Minibinder variants against an archaeal clan AA aspartic protease

Target, a clan AA aspartic protease from Archaea: MGYVRVRGFIANPIDRNLKAELEFIVDTGAIYTVIPKNVAEELGLKELGRRKFKMADGSVVEFPVSEAYITINGEGVTSLVAIADERTPVLLGVTTLELLGLQVDPVSGKLVPLELMIL

Starting minibinder: DELAIDVILYVLFVLRALRRGNRAHARHYQRQLVALLREYRREYGDARMRADLREMVMHAGYAFGFTPAQARALYRSIMRDVN

In silico complex, binder last:
Amino acid sequence: MGYVRVRGFIANPIDRNLKAELEFIVDTGAIYTVIPKNVAEELGLKELGRRKFKMADGSVVEFPVSEAYITINGEGVTSLVAIADERTPVLLGVTTLELLGLQVDPVSGKLVPLELMIL
Amino acid sequence: DELAIDVILYVLFVLRALRRGNRAHARHYQRQLVALLREYRREYGDARMRADLREMVMHAGYAFGFTPAQARALYRSIMRDVN
């Protein structure tokens, strides 16, 4: 079982010239997209608030949450991201997928529009 | 704090649905947003809720390419439902 990986761009939602390319691991178990702190600082992302996350070892960690413009497959949206340290995987979370109108197709392992689920 | 983030998230969901012309999804997300705003009002008061929501809708509306007039209309629509 491999992870679904996708390359995309992340940008400052106000100044789209402040952008970076990232490879995301699509994680339908993650509420928020997760990006590294150094990327958030480079892009000048502003903290909107903080949210607690329960880590695998049972500890509770608070991470900043920011707005960011995320582009996948040429389509972009302003979404919320959690800002974590560099050791945390870069994740594409379910709220960003919803805002993009995408889902994981379990057969192909690709991101597809939500409206392709027929029959 | 987490409540404020949830309110912002649902403002984004409503705006995206409206930008795509999906009025059914916009109404669905607005109902959920209204429930969150009633909790927000209970926690922080009516004046704080109104001010914060207005700022959130105007800011996010700009990001989605809405005019100030369109964002104000959405704010008023949400507030009609909260009342």

All structures and binding effects described here were predicted by computation, and none was measured in a laboratory.

Step 1. With the starting design as the reference, the edit F13→D in the binder's first helix was expected to hurt binding severely. The phenyl ring had rested against T95, E98 and L99 on a target helix, whereas the aspartate variant could not be placed reliably on the target. A likely reason is that aspartate took away nonpolar surface and also brought a negative charge close to target E98. F13 stayed.

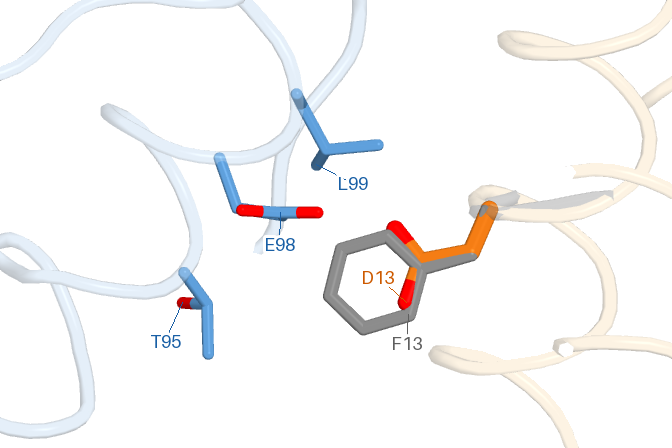
F13→D overlaid on the reference pose, with the old side chain in gray, the new one in orange and target T95, E98 and L99 in blue. These views use one predicted model apiece and draw its polar contacts as dashes; a bond that most other predictions lack is treated as absent in the text.

Step 2. Two edits, I5→L in helix 1 and F64→M in helix 3, were together expected to help. Leucine kept the isoleucine's contacts with target G49, R50 and V65 and also reached L48. Methionine only grazed target T78, where phenylalanine had lain against both V77 and T78. Nearby, binder Y62 came to rest on target I14, and the backbone of binder A63 formed a hydrogen bond to target R16. Neither edit was tested alone, so the gain belonged to the pair, and both entered the new reference.

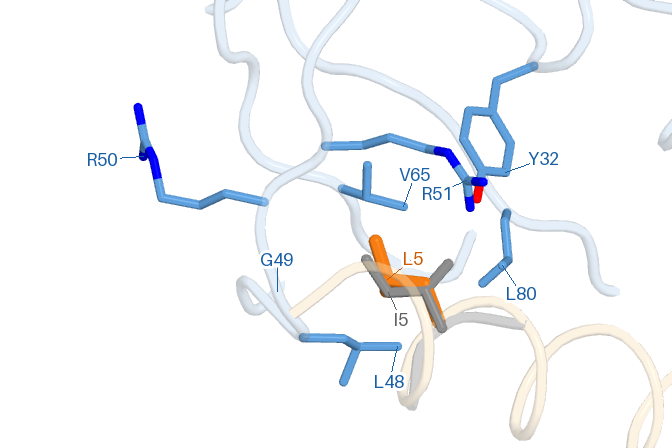
I5→L among target residues including L48, G49, R50 and V65.

Step 3. F13→L was expected to hurt. Leucine touched target E98 and L99, just as phenylalanine did in the reference. Elsewhere, binder Y29 gained packing against target E98, while binder L5 lost touch with target R50. These small shifts did not clearly explain the result, though the branched side chain may have fitted this surface less well than a flat ring. The edit was dropped.

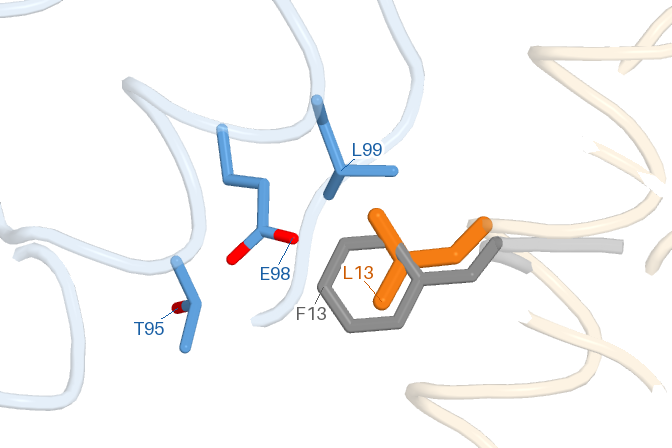
F13→L beside target T95, E98 and L99.

Step 4. The helix 1 edit D6→L was expected to hurt badly. Aspartate had formed a salt bridge with target R51, and with leucine there the model found no dependable binding position. Leucine is similar in size but can offer arginine neither a charge nor a hydrogen bond, which suggested that the ion pair mattered. The reference kept D6.

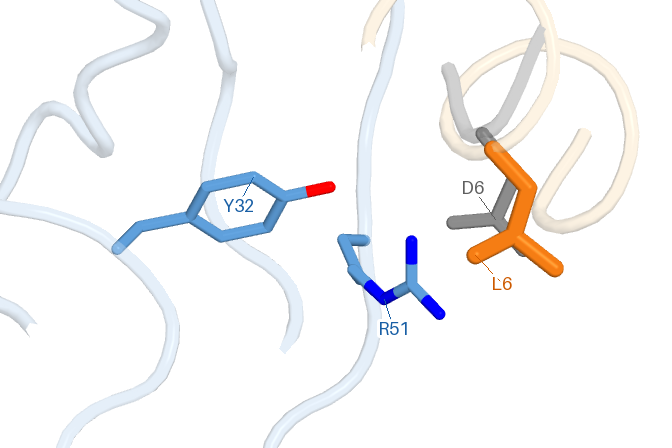
D6→L superimposed on the reference pose, with target Y32 and R51.

Step 5. Shortening another helix 1 side chain, L12→V, was expected to hurt a great deal. Leucine had reached S79 and L80 on a target strand, but the placement of the valine variant was too uncertain to assign contacts. Valine may have been too short to span the gap, and its branch next to the backbone also suits a helix less well. L12 was retained.

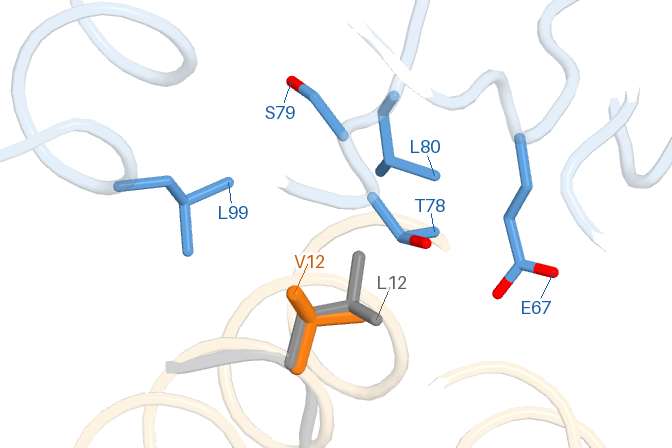
L12→V overlaid on the reference pose, near target T78, S79 and L80.

Step 6. For F13→Y, binding was expected to stay about the same. Tyrosine preserved the ring's contacts with target E98 and L99 and added a hydrogen bond to E98, while binder Y29 lost its own bond to that residue. Binder H25 and H59 also picked up contacts with target L116 and I14, respectively. One hydrogen bond to E98 may simply have replaced another, and the reference did not change.

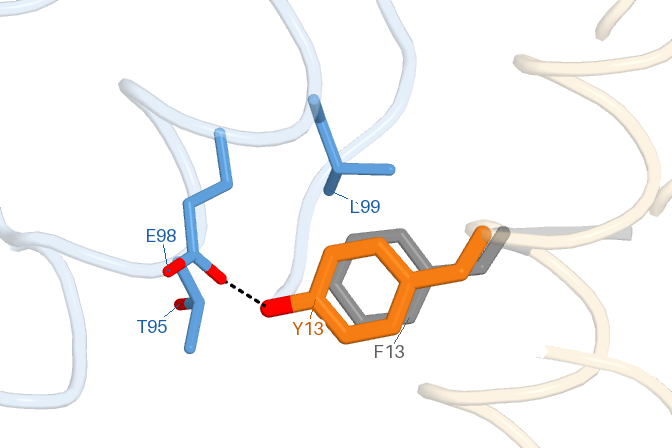
F13→Y next to target T95, E98 and L99.

Step 7. Made on this reference, F13→N was expected to hurt severely. The ring's packing against target E98 and L99 gave way to a complex with no trustworthy arrangement. Asparagine is small and polar but uncharged, so repulsion from E98 could not be the explanation here. More probably, this version of the binder depended on the ring's broad contact surface. The edit was not kept.

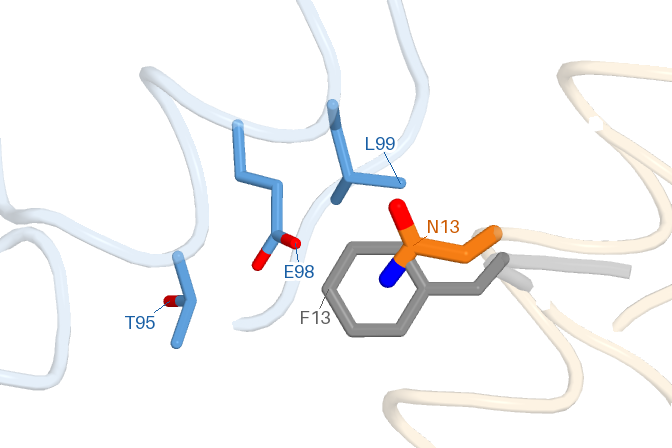
F13→N with target T95, E98 and L99.

Step 8. L12→T was expected to hurt by a wide margin. Where leucine had met target S79 and L80, threonine left the binder without a well-defined position. Threonine has much the same shape as valine, with a hydroxyl in place of one methyl group. Their similar outcomes pointed to short reach or branching near the backbone more than to polarity. Leucine remained in the reference.

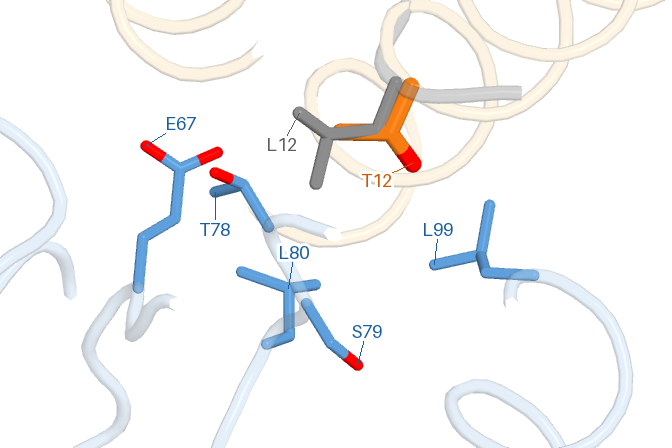
L12→T among target E67, T78, S79, L80 and L99.

Step 9. Made together in helix 1, D6→V and I8→F were expected to hurt greatly. In the reference, D6 paired with target R51 and I8 leaned on target L48, but the double variant could not be positioned with any certainty. Loss of the salt bridge would be consistent with step 4, although crowding by the larger residue at position 8 could also have contributed. Both edits were discarded.

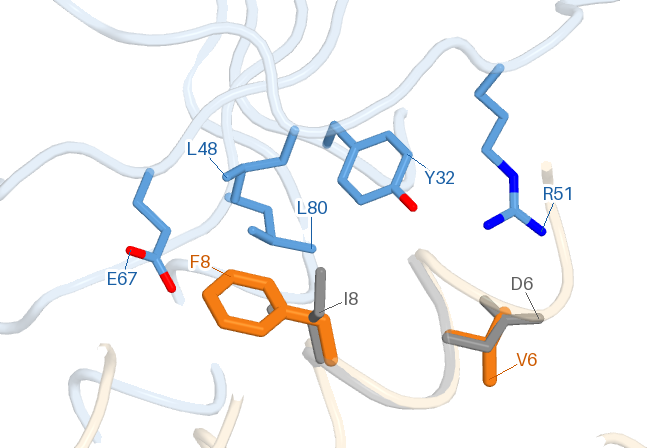
D6→V and I8→F laid over the reference pose, with target residues including L48, R51 and L80.

Step 10. Placing a ring near the start of helix 1, L5→Y, was expected to hurt markedly. Leucine had fitted against target L48, G49, R50 and V65, and no reliable complex emerged with tyrosine. Because glycine has no side chain, the contact at G49 lay directly on the target's backbone, which may have left little room for a long, rigid ring. L5 stayed.

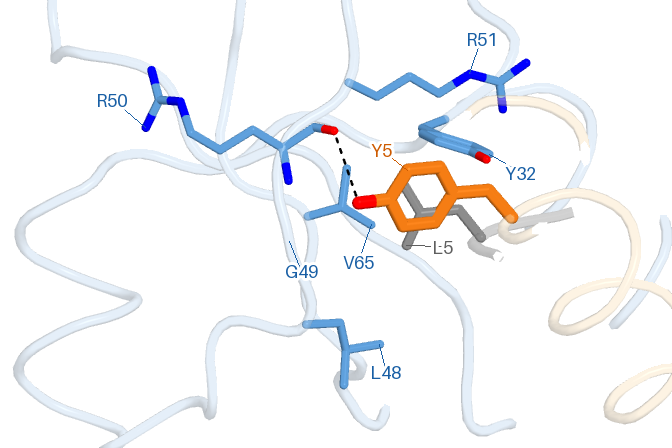
L5→Y surrounded by target Y32, L48, G49, R50, R51 and V65.

Step 11. R16→A, in the binder's first helix, was expected to help greatly. The arginine had made a salt bridge with target E75, lain against V77 and L99, and donated a hydrogen bond to the L99 backbone. Alanine kept only the packing against L99, but two other binder arginines now engaged: R19 bonded to the backbone of target G76, and R20 bonded to the backbone of target L99 and touched G101. Binder L5 lost its contact with target R50. The small, helix-favoring alanine may have let this end of the helix settle more comfortably, outweighing the contacts given up. This variant became the reference.

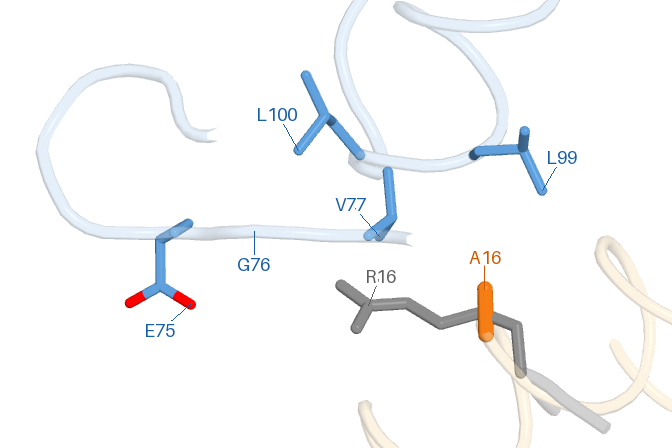
Binder R16→A with target E75, G76, V77, L99 and L100.

Step 12. Little change was expected from R19→Q, one turn further along helix 1. Glutamine made the same hydrogen bond to the backbone of target G76 that arginine had made. Both side chains can donate to a carbonyl oxygen, so the positive charge seemed dispensable here. With no clear gain, the reference kept R19.

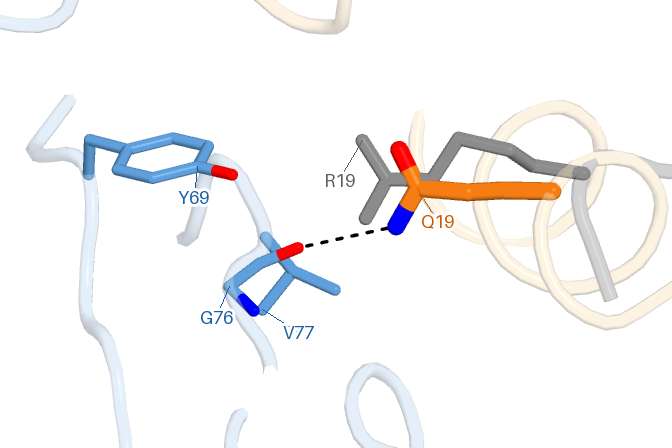
R19→Q near target Y69, G76 and V77.

Step 13. At the beginning of helix 1, E2→D was expected neither to help nor to hurt appreciably. Glutamate had rested on target R51 and formed a hydrogen bond to the backbone of K52. The shorter aspartate still rested on R51, but replaced the K52 bond with a salt bridge to R51 and a hydrogen bond from its own backbone to that arginine. The two arrangements appeared to be worth about the same, and E2 was retained.

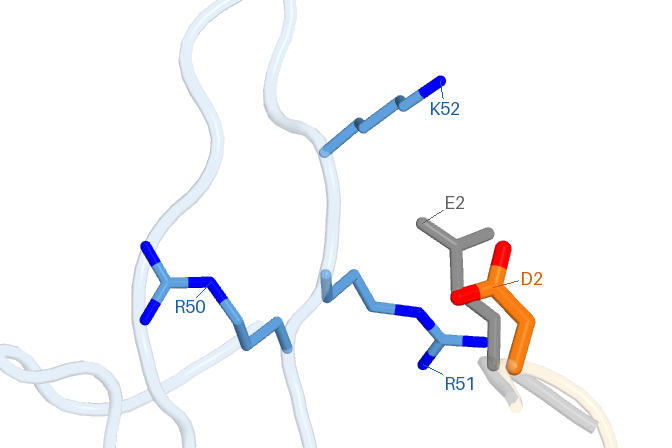
E2→D alongside target R50, R51 and K52.

Step 14. The edit D1→S, in the loop at the binder's amino terminus, was expected to leave binding essentially unchanged. Neither the reference's aspartate nor the serine held a lasting contact with the target, which probably explains why removing the charge mattered so little. The reference stood.

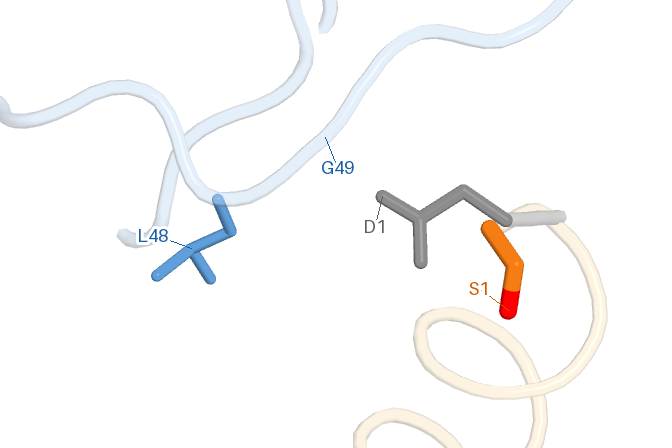
D1→S with target L48 and G49.

Step 15. Enlarging two neighbors in helix 1, I8→W and L9→F, was expected to hurt severely. Tryptophan pressed against target L48 and L80, which isoleucine had only brushed, and phenylalanine added target Y32 to the leucine's contacts with L80 and T95. The contacts therefore did not explain the loss. Two bulky rings may have strained the fit of the helix, but their separate effects were unknown. Neither was carried forward.

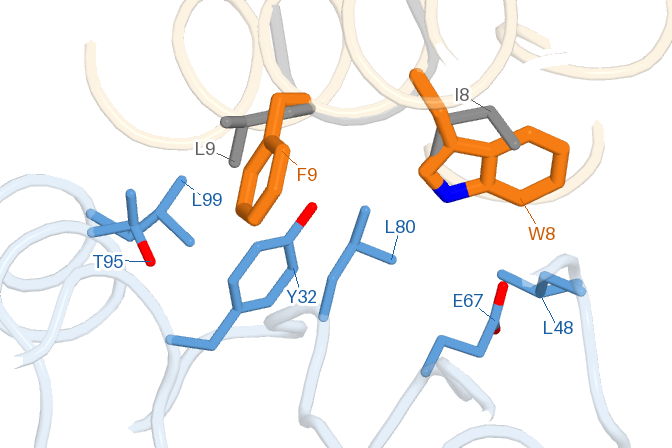
I8→W and L9→F among target residues including Y32, L48, L80 and T95.

Step 16. In helix 3, A63→T was expected to help. Threonine kept the alanine's contact with target P13 and its backbone hydrogen bond to target R16, and it added both packing and a hydrogen bond with target T78. Binder H59 gained packing against target E67, while binder L9 and L12 drew away from target L80. A compact side chain bearing both a methyl and a hydroxyl plausibly suited the similar chemistry of T78. The edit was adopted into the reference.

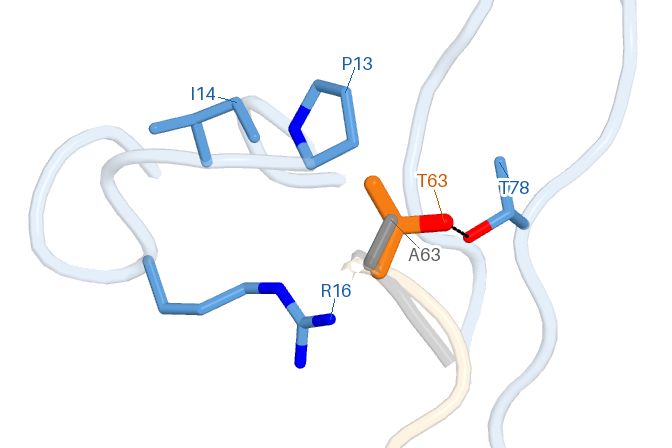
A63→T beside target P13, I14, R16 and T78.

Step 17. T63→W, at the same position, was expected to hurt badly. Tryptophan spread over the target loop residues P13, I14 and R16, but lost the threonine's hydrogen bonds to R16 and T78. Packing also disappeared between binder H59, Y62 and M64 and target E67, I14 and T78, respectively, although binder L9 regained target L80. The large ring probably pushed helix 3 out of its close fit. T63 stayed.

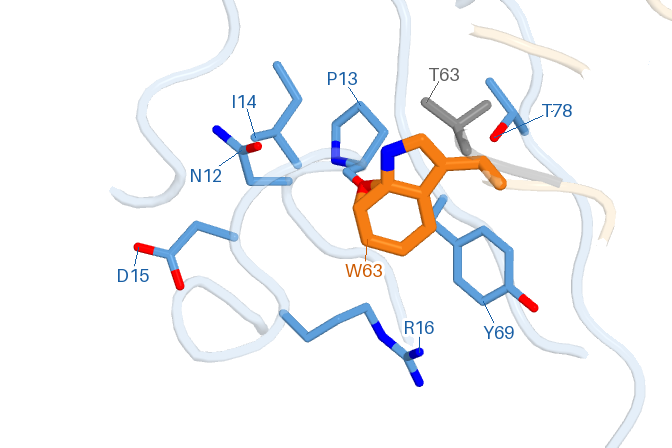
T63→W with target residues including P13, I14, R16 and T78.

Step 18. With L12→F, binding was expected to remain about level. Leucine touched only target T78 in this reference, whereas phenylalanine reached E67, T78, S79 and L80. Binder L9 recovered its contact with target L80, and binder M64 lost target V77. Taken with steps 5 and 8, this suggested that position 12 accepted extra bulk more readily than a short side chain branched near the backbone. The wider contact brought no clear benefit, and L12 was kept.

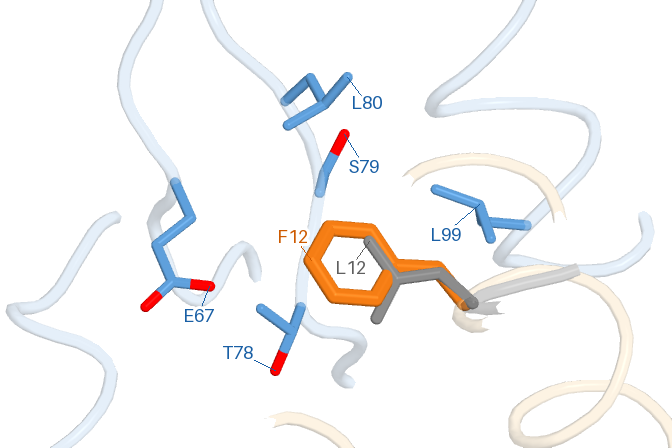
L12→F facing target E67, T78, S79, L80 and L99.

Step 19. F13→N, repeated on the current reference, was expected to make little difference. Phenylalanine had covered target T95, E98 and L99, and asparagine held on to L99 alone. The same edit had carried a large predicted cost in step 7, before R16→A and A63→T were adopted. The interface formed with those edits may have depended less on the ring, though their shares in that tolerance were not separated. The reference kept F13.

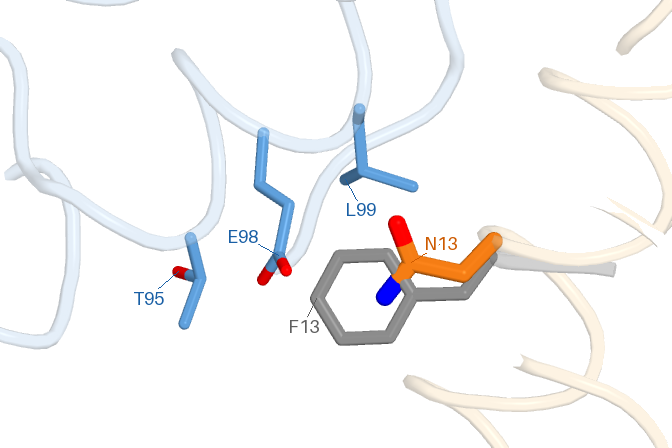
F13→N shown against target T95, E98 and L99.

The best design overall was the reference from step 16, which carried I5→L, R16→A, A63→T and F64→M and was predicted to bind far better than the starting design.

Final sequence: DELALDVILYVLFVLAALRRGNRAHARHYQRQLVALLREYRREYGDARMRADLREMVMHAGYTMGFTPAQARALYRSIMRDVN

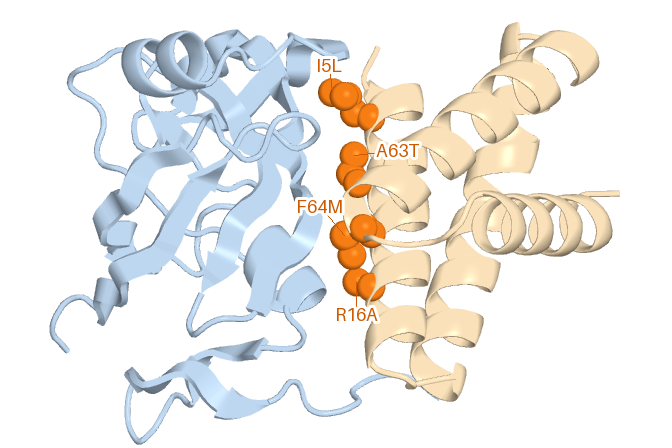
The whole final complex, with the target in pale blue, the binder in pale orange and the side chains changed by I5→L, R16→A, A63→T and F64→M as orange spheres.

Against this target, the predictions favored an interface carried mainly by binder helix 1. They preferred leucine at position 5, against target L48, G49 and V65, and aspartate at position 6 to pair with target R51. Binder L9 sat on target T95, and position 12 called for leucine or phenylalanine beside the target strand around T78. An aromatic ring at position 13, over target E98 and L99, was the safest choice, although the final design tolerated asparagine. Alanine was strongly preferred to arginine at position 16, with hydrogen bond donors at positions 19 and 20 reaching the target backbone at G76 and L99. Positions 1, 2 and 19 each accepted the polar replacement tried.

The other helices completed the modelled interface. In helix 2, which was never edited, binder H25 and H28 lay against the target's carboxy-terminal residues, and Y29 bonded to target E98. In helix 3, the predictions favored threonine at position 63, bonded to target T78 and flanked by binder H59, Y62 and M64.

The predictions argued against a nonpolar residue at binder position 6, valine or threonine at 12, and large rings at 5, at 63, or at 8 and 9 together. They also disfavored giving up the ring at 13 in designs lacking A16 and T63. Overall, they favored side chains that appeared to let the helices sit closely on the target, even where a larger residue would have touched more of it.